# Side-chain swaps in a minibinder against a Bacteroides DUF2059 protein

A single tryptophan stood among many methionines at the helical binding site of the target, a DUF2059 domain-containing protein from Bacteroides. A 64-residue minibinder met this site with two helices. Nothing was tested at the bench: all structures and effects on binding were predicted by a model.

Target sequence: MRKLFFMAAMCIAMLSMQSAGVYAQDVNGKYKETLYKMMDKSGGLEAVKQMVPQLVGMMKQQAASQPDSFWEDFTKRWTKQFIDKMVERYAPIYQKYLTQGDLEAILAFYDTPVGQKMSAATPPITKEGMQMGQQLGMEIGQQMQSEIANMVSK

Starting binder: SPFIDAINAVDFDIGFLQGMIEATEKQIREGGLSKKEKKEAKKYIKKLKKERLEVILDFLFNFP

Predicted complex (target, then binder):
Amino acid sequence: MRKLFFMAAMCIAMLSMQSAGVYAQDVNGKYKETLYKMMDKSGGLEAVKQMVPQLVGMMKQQAASQPDSFWEDFTKRWTKQFIDKMVERYAPIYQKYLTQGDLEAILAFYDTPVGQKMSAATPPITKEGMQMGQQLGMEIGQQMQSEIANMVSK
Amino acid sequence: SPFIDAINAVDFDIGFLQGMIEATEKQIREGGLSKKEKKEAKKYIKKLKKERLEVILDFLFNFP
């Protein structure tokens, strides 16, 4: 019963994500294109491409009644839509603080040797950060639950 | 980067709920709980697992 609700929620969320572009702010197309290139050259889009399948895998663990082909297809479409949505939503935010020329200068930085090293390091640093963040959360969550249990037993 | 910060926040929340689940599971095994209390603790674990899934869903569908 909850699996049908979960599947319906996923379908509704996918439809909502597809229509999110209707609410995008006015940002000129050159700025958005340059921002996408900057995010790509930084290694940030590759890091997201690796992160989304891992989060979908966690959902699969909790709702594993669907065949593997469902999850593979869901992951491909969701990763693409997630990246497109992120760029669309971040474009008006970046434009408040960084000019077109600033983006072009950042792109040039990523062509330097240290820039390329930073870019190549971004996906593995993000992966290790995910593991550290979950571990830190686990330690604090265990501590909080133990405190709650102690309060109830007194 | 804001992408990395967002990823770290989600991962912290997932870990936090997992830690609460594991501490509650330990209480079921070792805590001297009555049969009624074990039932309530198992219901609580199901609620926490649902919340953990909702954290992932909210990030993927609503965060950006």

Each mutant carried one swap in the binder and was compared with the incumbent, the best design up to that point.

## 1. p.Glu22Ala

Glu22, in the binder's first helix, formed a hydrogen bond with target Gln142. The p.Glu22Ala mutant looked, in prediction, like neither a better nor a worse binder than the incumbent. Alanine only grazed target Met138 and Gln142. The lost bond was probably worth little, as often happens when water can satisfy both partners.

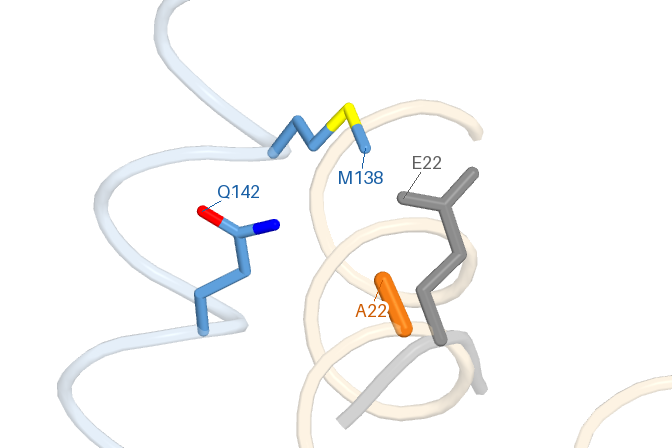
The p.Glu22Ala swap beside target Met138 and Gln142, with the old side chain gray, the new one orange and target residues blue. Throughout, dashed lines are the polar contacts of just the one model drawn; the discussion ignores those that don't recur across predictions.

## 2. p.Phe12Thr

Phe12, also in the first helix, rested on target Leu136, Gly137 and Ile140. Per the model, binding moved downward after p.Phe12Thr. The mutant could not be placed reliably, so its contacts were unknown. Glycine leaves an open patch on a helix, which a broad ring plausibly covered better than small, polar threonine could.

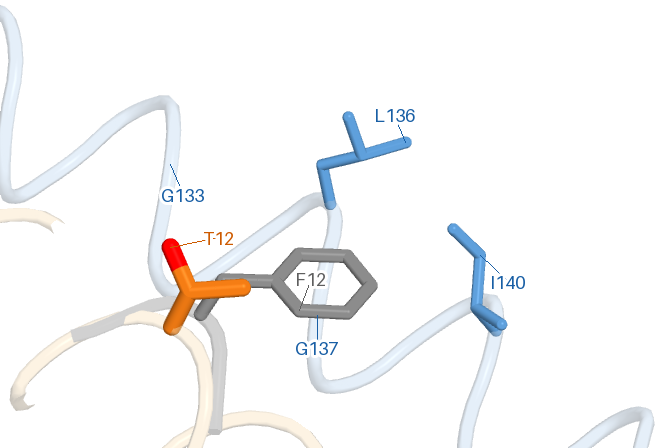
The p.Phe12Thr swap near target Leu136, Gly137 and Ile140.

## 3. p.Ile4Glu

Ile4, early in the first helix, lightly brushed target Thr122 and Thr126. Modelled against the target, p.Ile4Glu gave essentially no change in affinity. Glutamate lay against Thr126 and formed a hydrogen bond with it, but that gain may have been offset by the cost of drawing a charged group out of water.

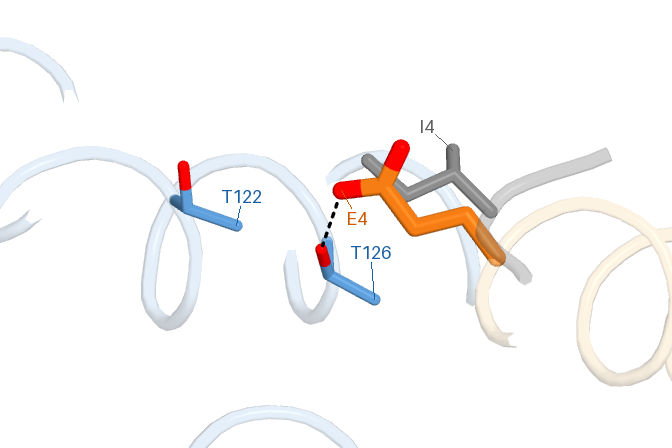
The p.Ile4Glu swap near target Thr122 and Thr126.

## 4. p.Tyr44Lys

Tyr44, in the binder's second helix, leaned on target Gln145 and hydrogen-bonded to it. The p.Tyr44Lys swap yielded a binder expected to grip about as firmly as the incumbent. Lysine kept a hydrogen bond to Gln145, and binder Gln27 added another. The ring's packing seemed dispensable when polar partners were available for this glutamine.

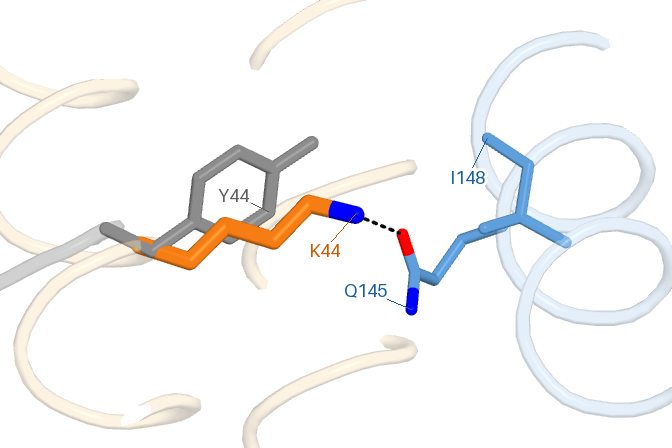
The p.Tyr44Lys swap near target Gln145 and Ile148.

## 5. p.Phe12Met

This swap again removed the binder ring lying over target Leu136, Gly137 and Ile140. The p.Phe12Met substitution reduced predicted affinity, and no trustworthy arrangement of the complex emerged. Methionine is hydrophobic but slender and flexible, so the result suggested that greasiness alone could not replace a rigid, flat face.

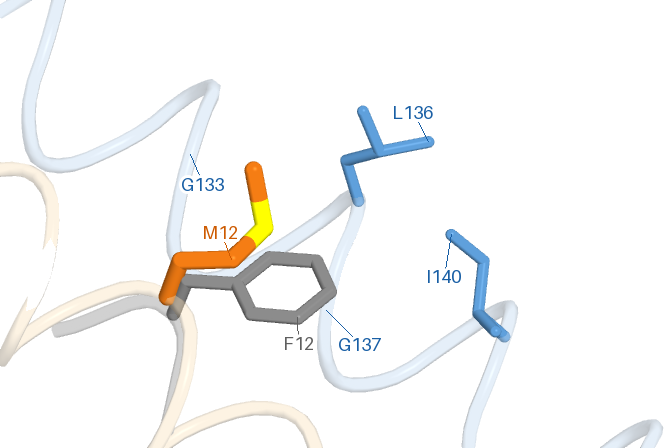
The p.Phe12Met swap near target Gly133, Leu136, Gly137 and Ile140.

## 6. p.Phe59Gln

Phe59, late in the second helix, nestled against target Leu55 and Phe82. With p.Phe59Gln, the binder's computed grip was greatly loosened, and its position on the target became uncertain. An amide needs hydrogen-bonding partners that leucine and phenylalanine side chains cannot supply. Glutamine probably both gave up packing and brought polarity into an oily spot.

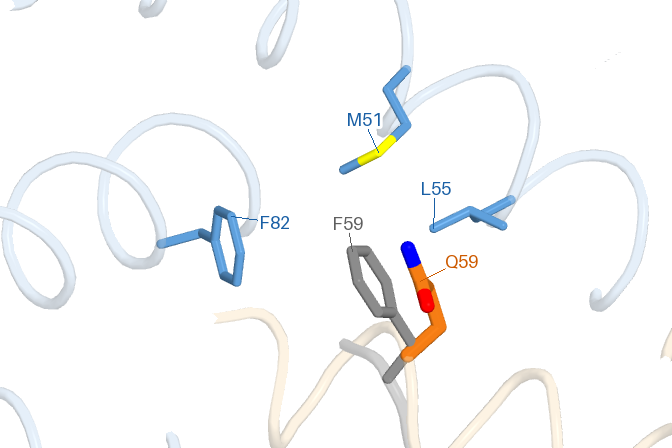
The p.Phe59Gln swap near target Met51, Leu55 and Phe82.

## 7. p.Asn62Phe

Asn62, at the end of the second helix, made only glancing contact with target Arg89. The p.Asn62Phe mutant was predicted to bind about as well as the incumbent. The ring found no lasting partner, while binder Leu53 lost its packing on target Met59 and binder Phe61 its packing on target Trp78. Added hydrophobic bulk apparently offered little without a surface to settle on.

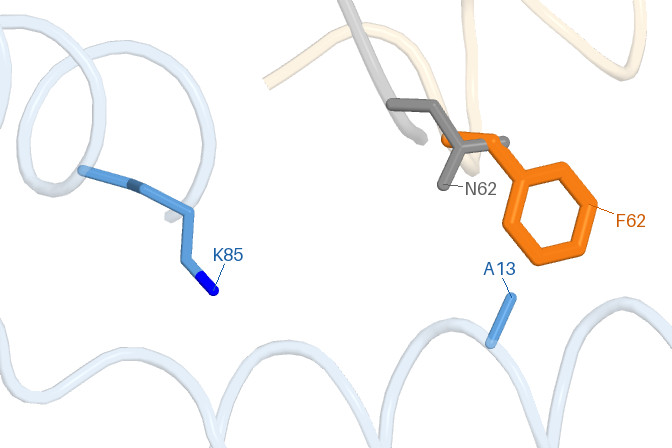
The p.Asn62Phe swap near target Ala13 and Lys85.

## 8. p.Glu22Arg

This swap reversed the charge of binder Glu22, the hydrogen-bonding partner of target Gln142. In the model, binding after p.Glu22Arg moved neither up nor down to any clear degree. Arginine lay along target Met138 and Gln142, and the backbone hydrogen bond between binder Phe16 and target Gly137 disappeared. With glutamate, alanine and arginine faring alike, charge seemed unimportant here.

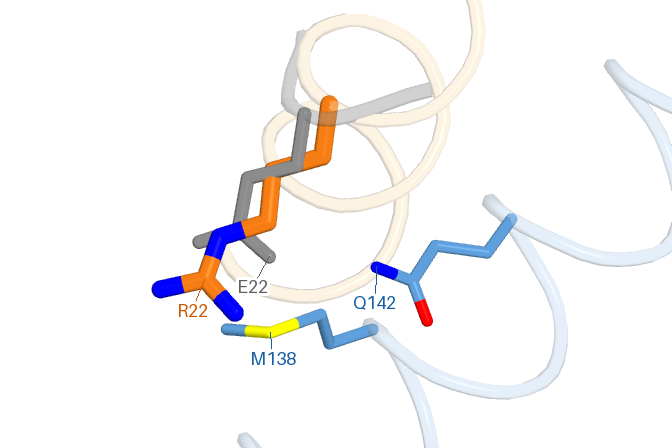
The p.Glu22Arg swap near target Met138 and Gln142.

## 9. p.Phe12Leu

Leucine took the place of binder Phe12 over target Leu136, Gly137 and Ile140. For p.Phe12Leu, the computed result was a loss in affinity, with no dependable binding geometry. Leucine is hydrophobic and suits helices, yet it fell short as threonine and methionine had. The simplest inference was that this patch needed the reach and flatness of the aromatic ring.

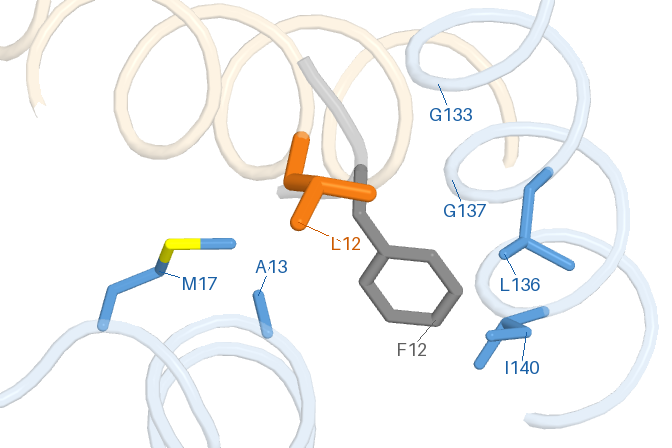
The p.Phe12Leu swap near target Gly133, Leu136, Gly137 and Ile140.

## 10. p.Leu60Lys

Leu60, in the second helix, sat among target Val56, Met59 and Trp78, and its backbone hydrogen-bonded to that tryptophan. The p.Leu60Lys swap produced a binder predicted to hold on far less firmly than the incumbent. The model could not settle where it bound. Burying lysine's charge among nonpolar side chains would be costly, which probably explained the size of the drop.

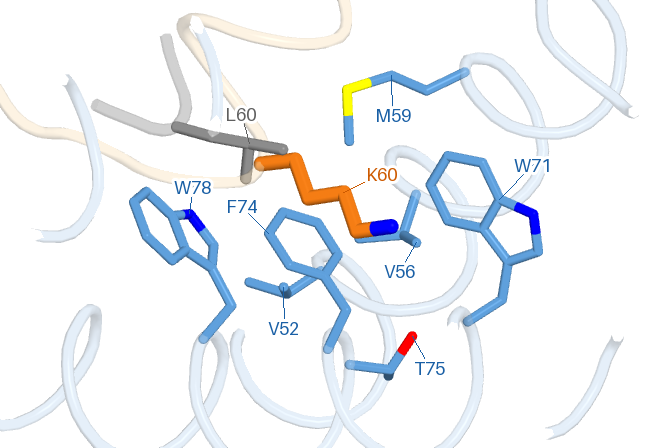
The p.Leu60Lys mutant laid onto the earlier design's pose, near target Val56, Met59 and Trp78.

## 11. p.Phe16Val

Phe16, in the first helix, covered target Gly137, Ile140, Gly141 and Met144, with a backbone hydrogen bond to Gly137. The p.Phe16Val substitution was roughly neutral for predicted affinity. Valine kept that bond but packed only on Gly137. Elsewhere, binder Phe3 reached target Ile83 and binder Asp11 bonded to the backbone of target Gln134, while binder Leu53 and Phe61 lost packing and binder Lys50 neared the like-charged target Arg2. These shifts did not clearly explain why so much ring contact could be spared.

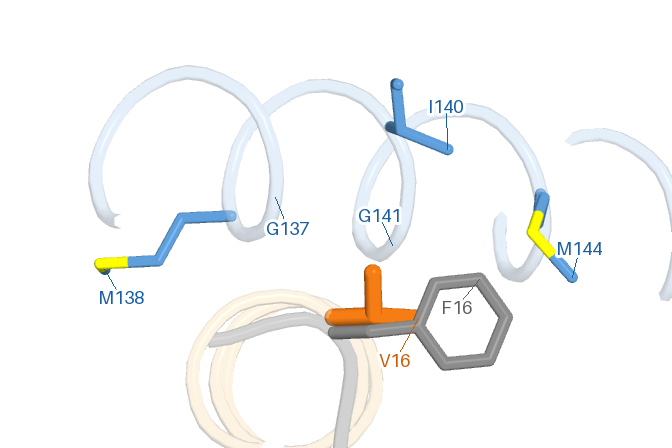
The p.Phe16Val swap near target Gly137, Ile140, Gly141 and Met144.

## 12. p.Leu60Trp

Binder Leu60, enclosed by target Val56, Met59 and Trp78, was exchanged for the largest side chain. After p.Leu60Trp, the modelled grip was loosened, and the binder's placement was doubtful. Tryptophan preserved much of the hydrophobic character, but its rigid double ring was probably too bulky for a space that suited leucine.

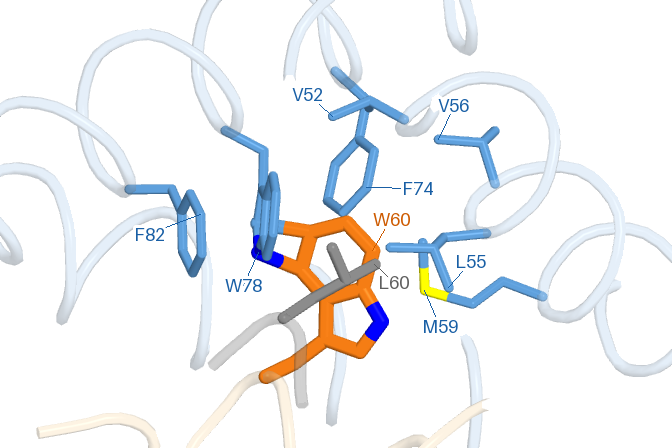
The p.Leu60Trp swap near target Val56, Met59, Trp78 and Phe82.

## 13. p.Leu60Thr

Threonine next replaced binder Leu60 beside target Val56, Met59 and Trp78. By prediction, p.Leu60Thr looked like a worse binder than the incumbent, and it too lacked a convincing bound structure. A short side chain bearing a hydroxyl probably underfilled the pocket. Together, the swaps here suggested a need for both nonpolar chemistry and the right size, with charge the most damaging departure.

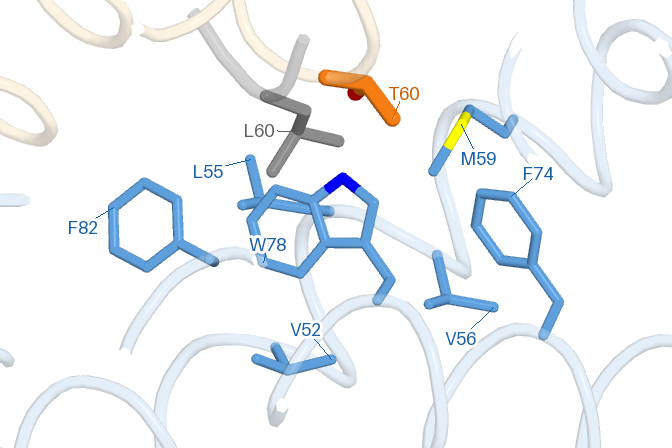
The p.Leu60Thr swap near target Val52, Val56, Met59 and Trp78.

## 14. p.Ile14Val

Ile14, in the first helix, touched target Met58. Computed binding stayed about level after p.Ile14Val. Valine still reached Met58, suggesting that isoleucine's extra carbon added little. Binder Phe59 took up packing on target Trp78 as binder Phe61 gave it up, and binder Asp11 gained a hydrogen bond to the backbone of target Gln134. The starting design remained the incumbent.

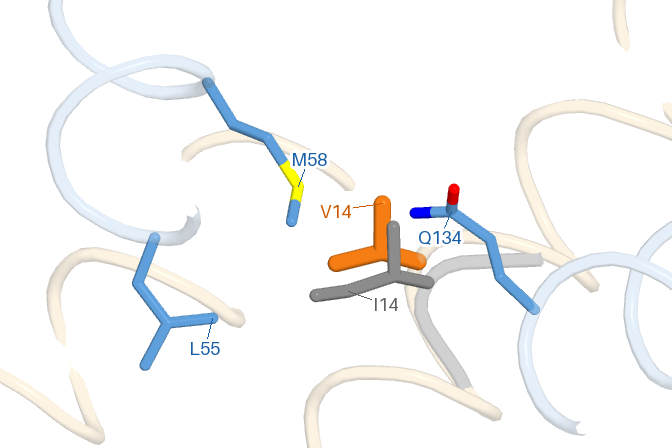
The p.Ile14Val swap near target Leu55, Met58 and Gln134.

## 15. p.Asp11Phe

Asp11, in the first helix, lay against target Met130 and Gln134 and hydrogen-bonded to the latter. Modelling p.Asp11Phe gave a large gain in affinity. The ring gave up the hydrogen bond but kept both neighbors, and it reached across to target Met51, Gln54, Leu55 and Met58. It probably filled a largely hydrophobic gap between target helices while sparing the cost of burying a carboxylate. This mutant became the incumbent.

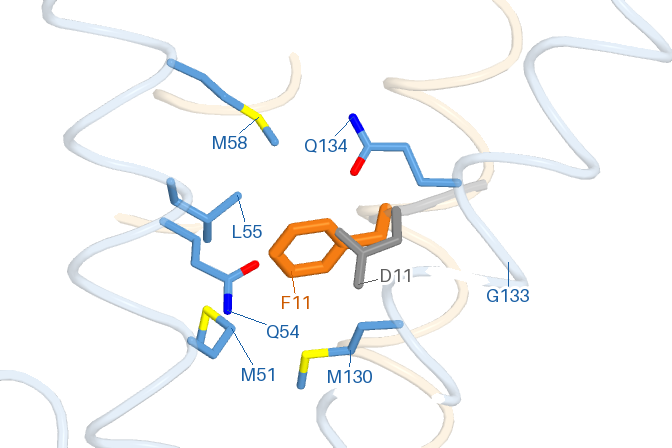
The p.Asp11Phe swap among target Met51, Gln54, Leu55, Met58, Met130 and Gln134.

## 16. p.Asn8Tyr

Asn8, a helical turn from the binder's newly installed Phe11, only skimmed target Thr126, Gly129 and Met130. Adding p.Asn8Tyr yielded a binder predicted to grip more firmly than the incumbent, and the swap was kept. Tyrosine packed against those same residues, plausibly using the room over the glycine to lay its ring down. Other contacts shifted and may have contributed: binder Phe3 gained target Gly44, binder Leu60 traded packing on target Trp78 for Val52, and binder Phe63 moved from target Met86 to Tyr90.

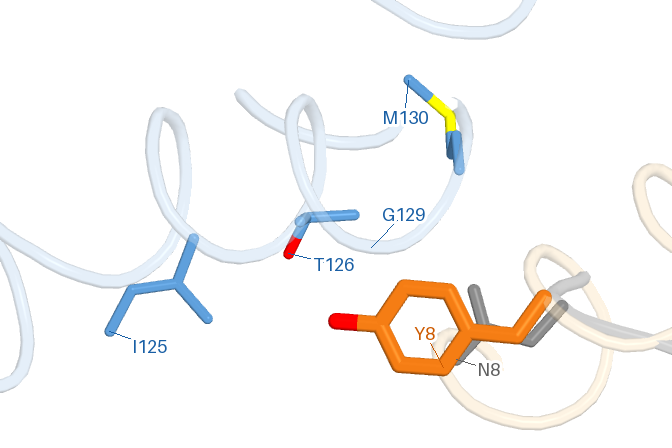
The p.Asn8Tyr swap near target Ile125, Thr126, Gly129 and Met130.

## The final design and what the target wanted

The best design overall combined p.Asp11Phe and p.Asn8Tyr. It was predicted to bind far better than the starting binder, and its interface was modelled with confidence.

Final binder: SPFIDAIYAVFFDIGFLQGMIEATEKQIREGGLSKKEKKEAKKYIKKLKKERLEVILDFLFNFP

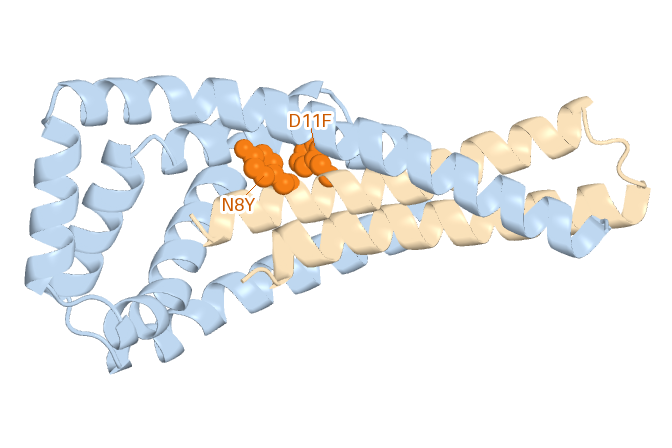
The whole final complex, with the target pale blue, the binder pale orange and the side chains that differ from the start as orange spheres.

On the binder's first helix, the predictions favored a cluster of aromatic rings: Tyr8 over target Gly129 and Met130, Phe11 between target Met51, Leu55, Met58 and Met130, and Phe12 over target Leu136, Gly137 and Ile140. On the second helix, they favored Phe59 against target Leu55 and Phe82, and a medium-sized aliphatic side chain, Leu60, beside target Val52, Leu55 and Met59. Binder Phe3, Ile7, Ile56 and Phe61 also made hydrophobic contacts, but their importance was never tested.

Binder positions 4, 14, 16, 22, 44 and 62 tolerated the swaps tried, and neither a new hydrogen bond at 4 nor an unpartnered ring at 62 improved predicted binding. The predictions argued against aspartate at 11, loss of the ring at 12, a polar side chain at 59, and a charged, small polar or oversized one at 60. Above all, they favored nonpolar surfaces shaped to fit the target's methionine-lined grooves and open glycine patches.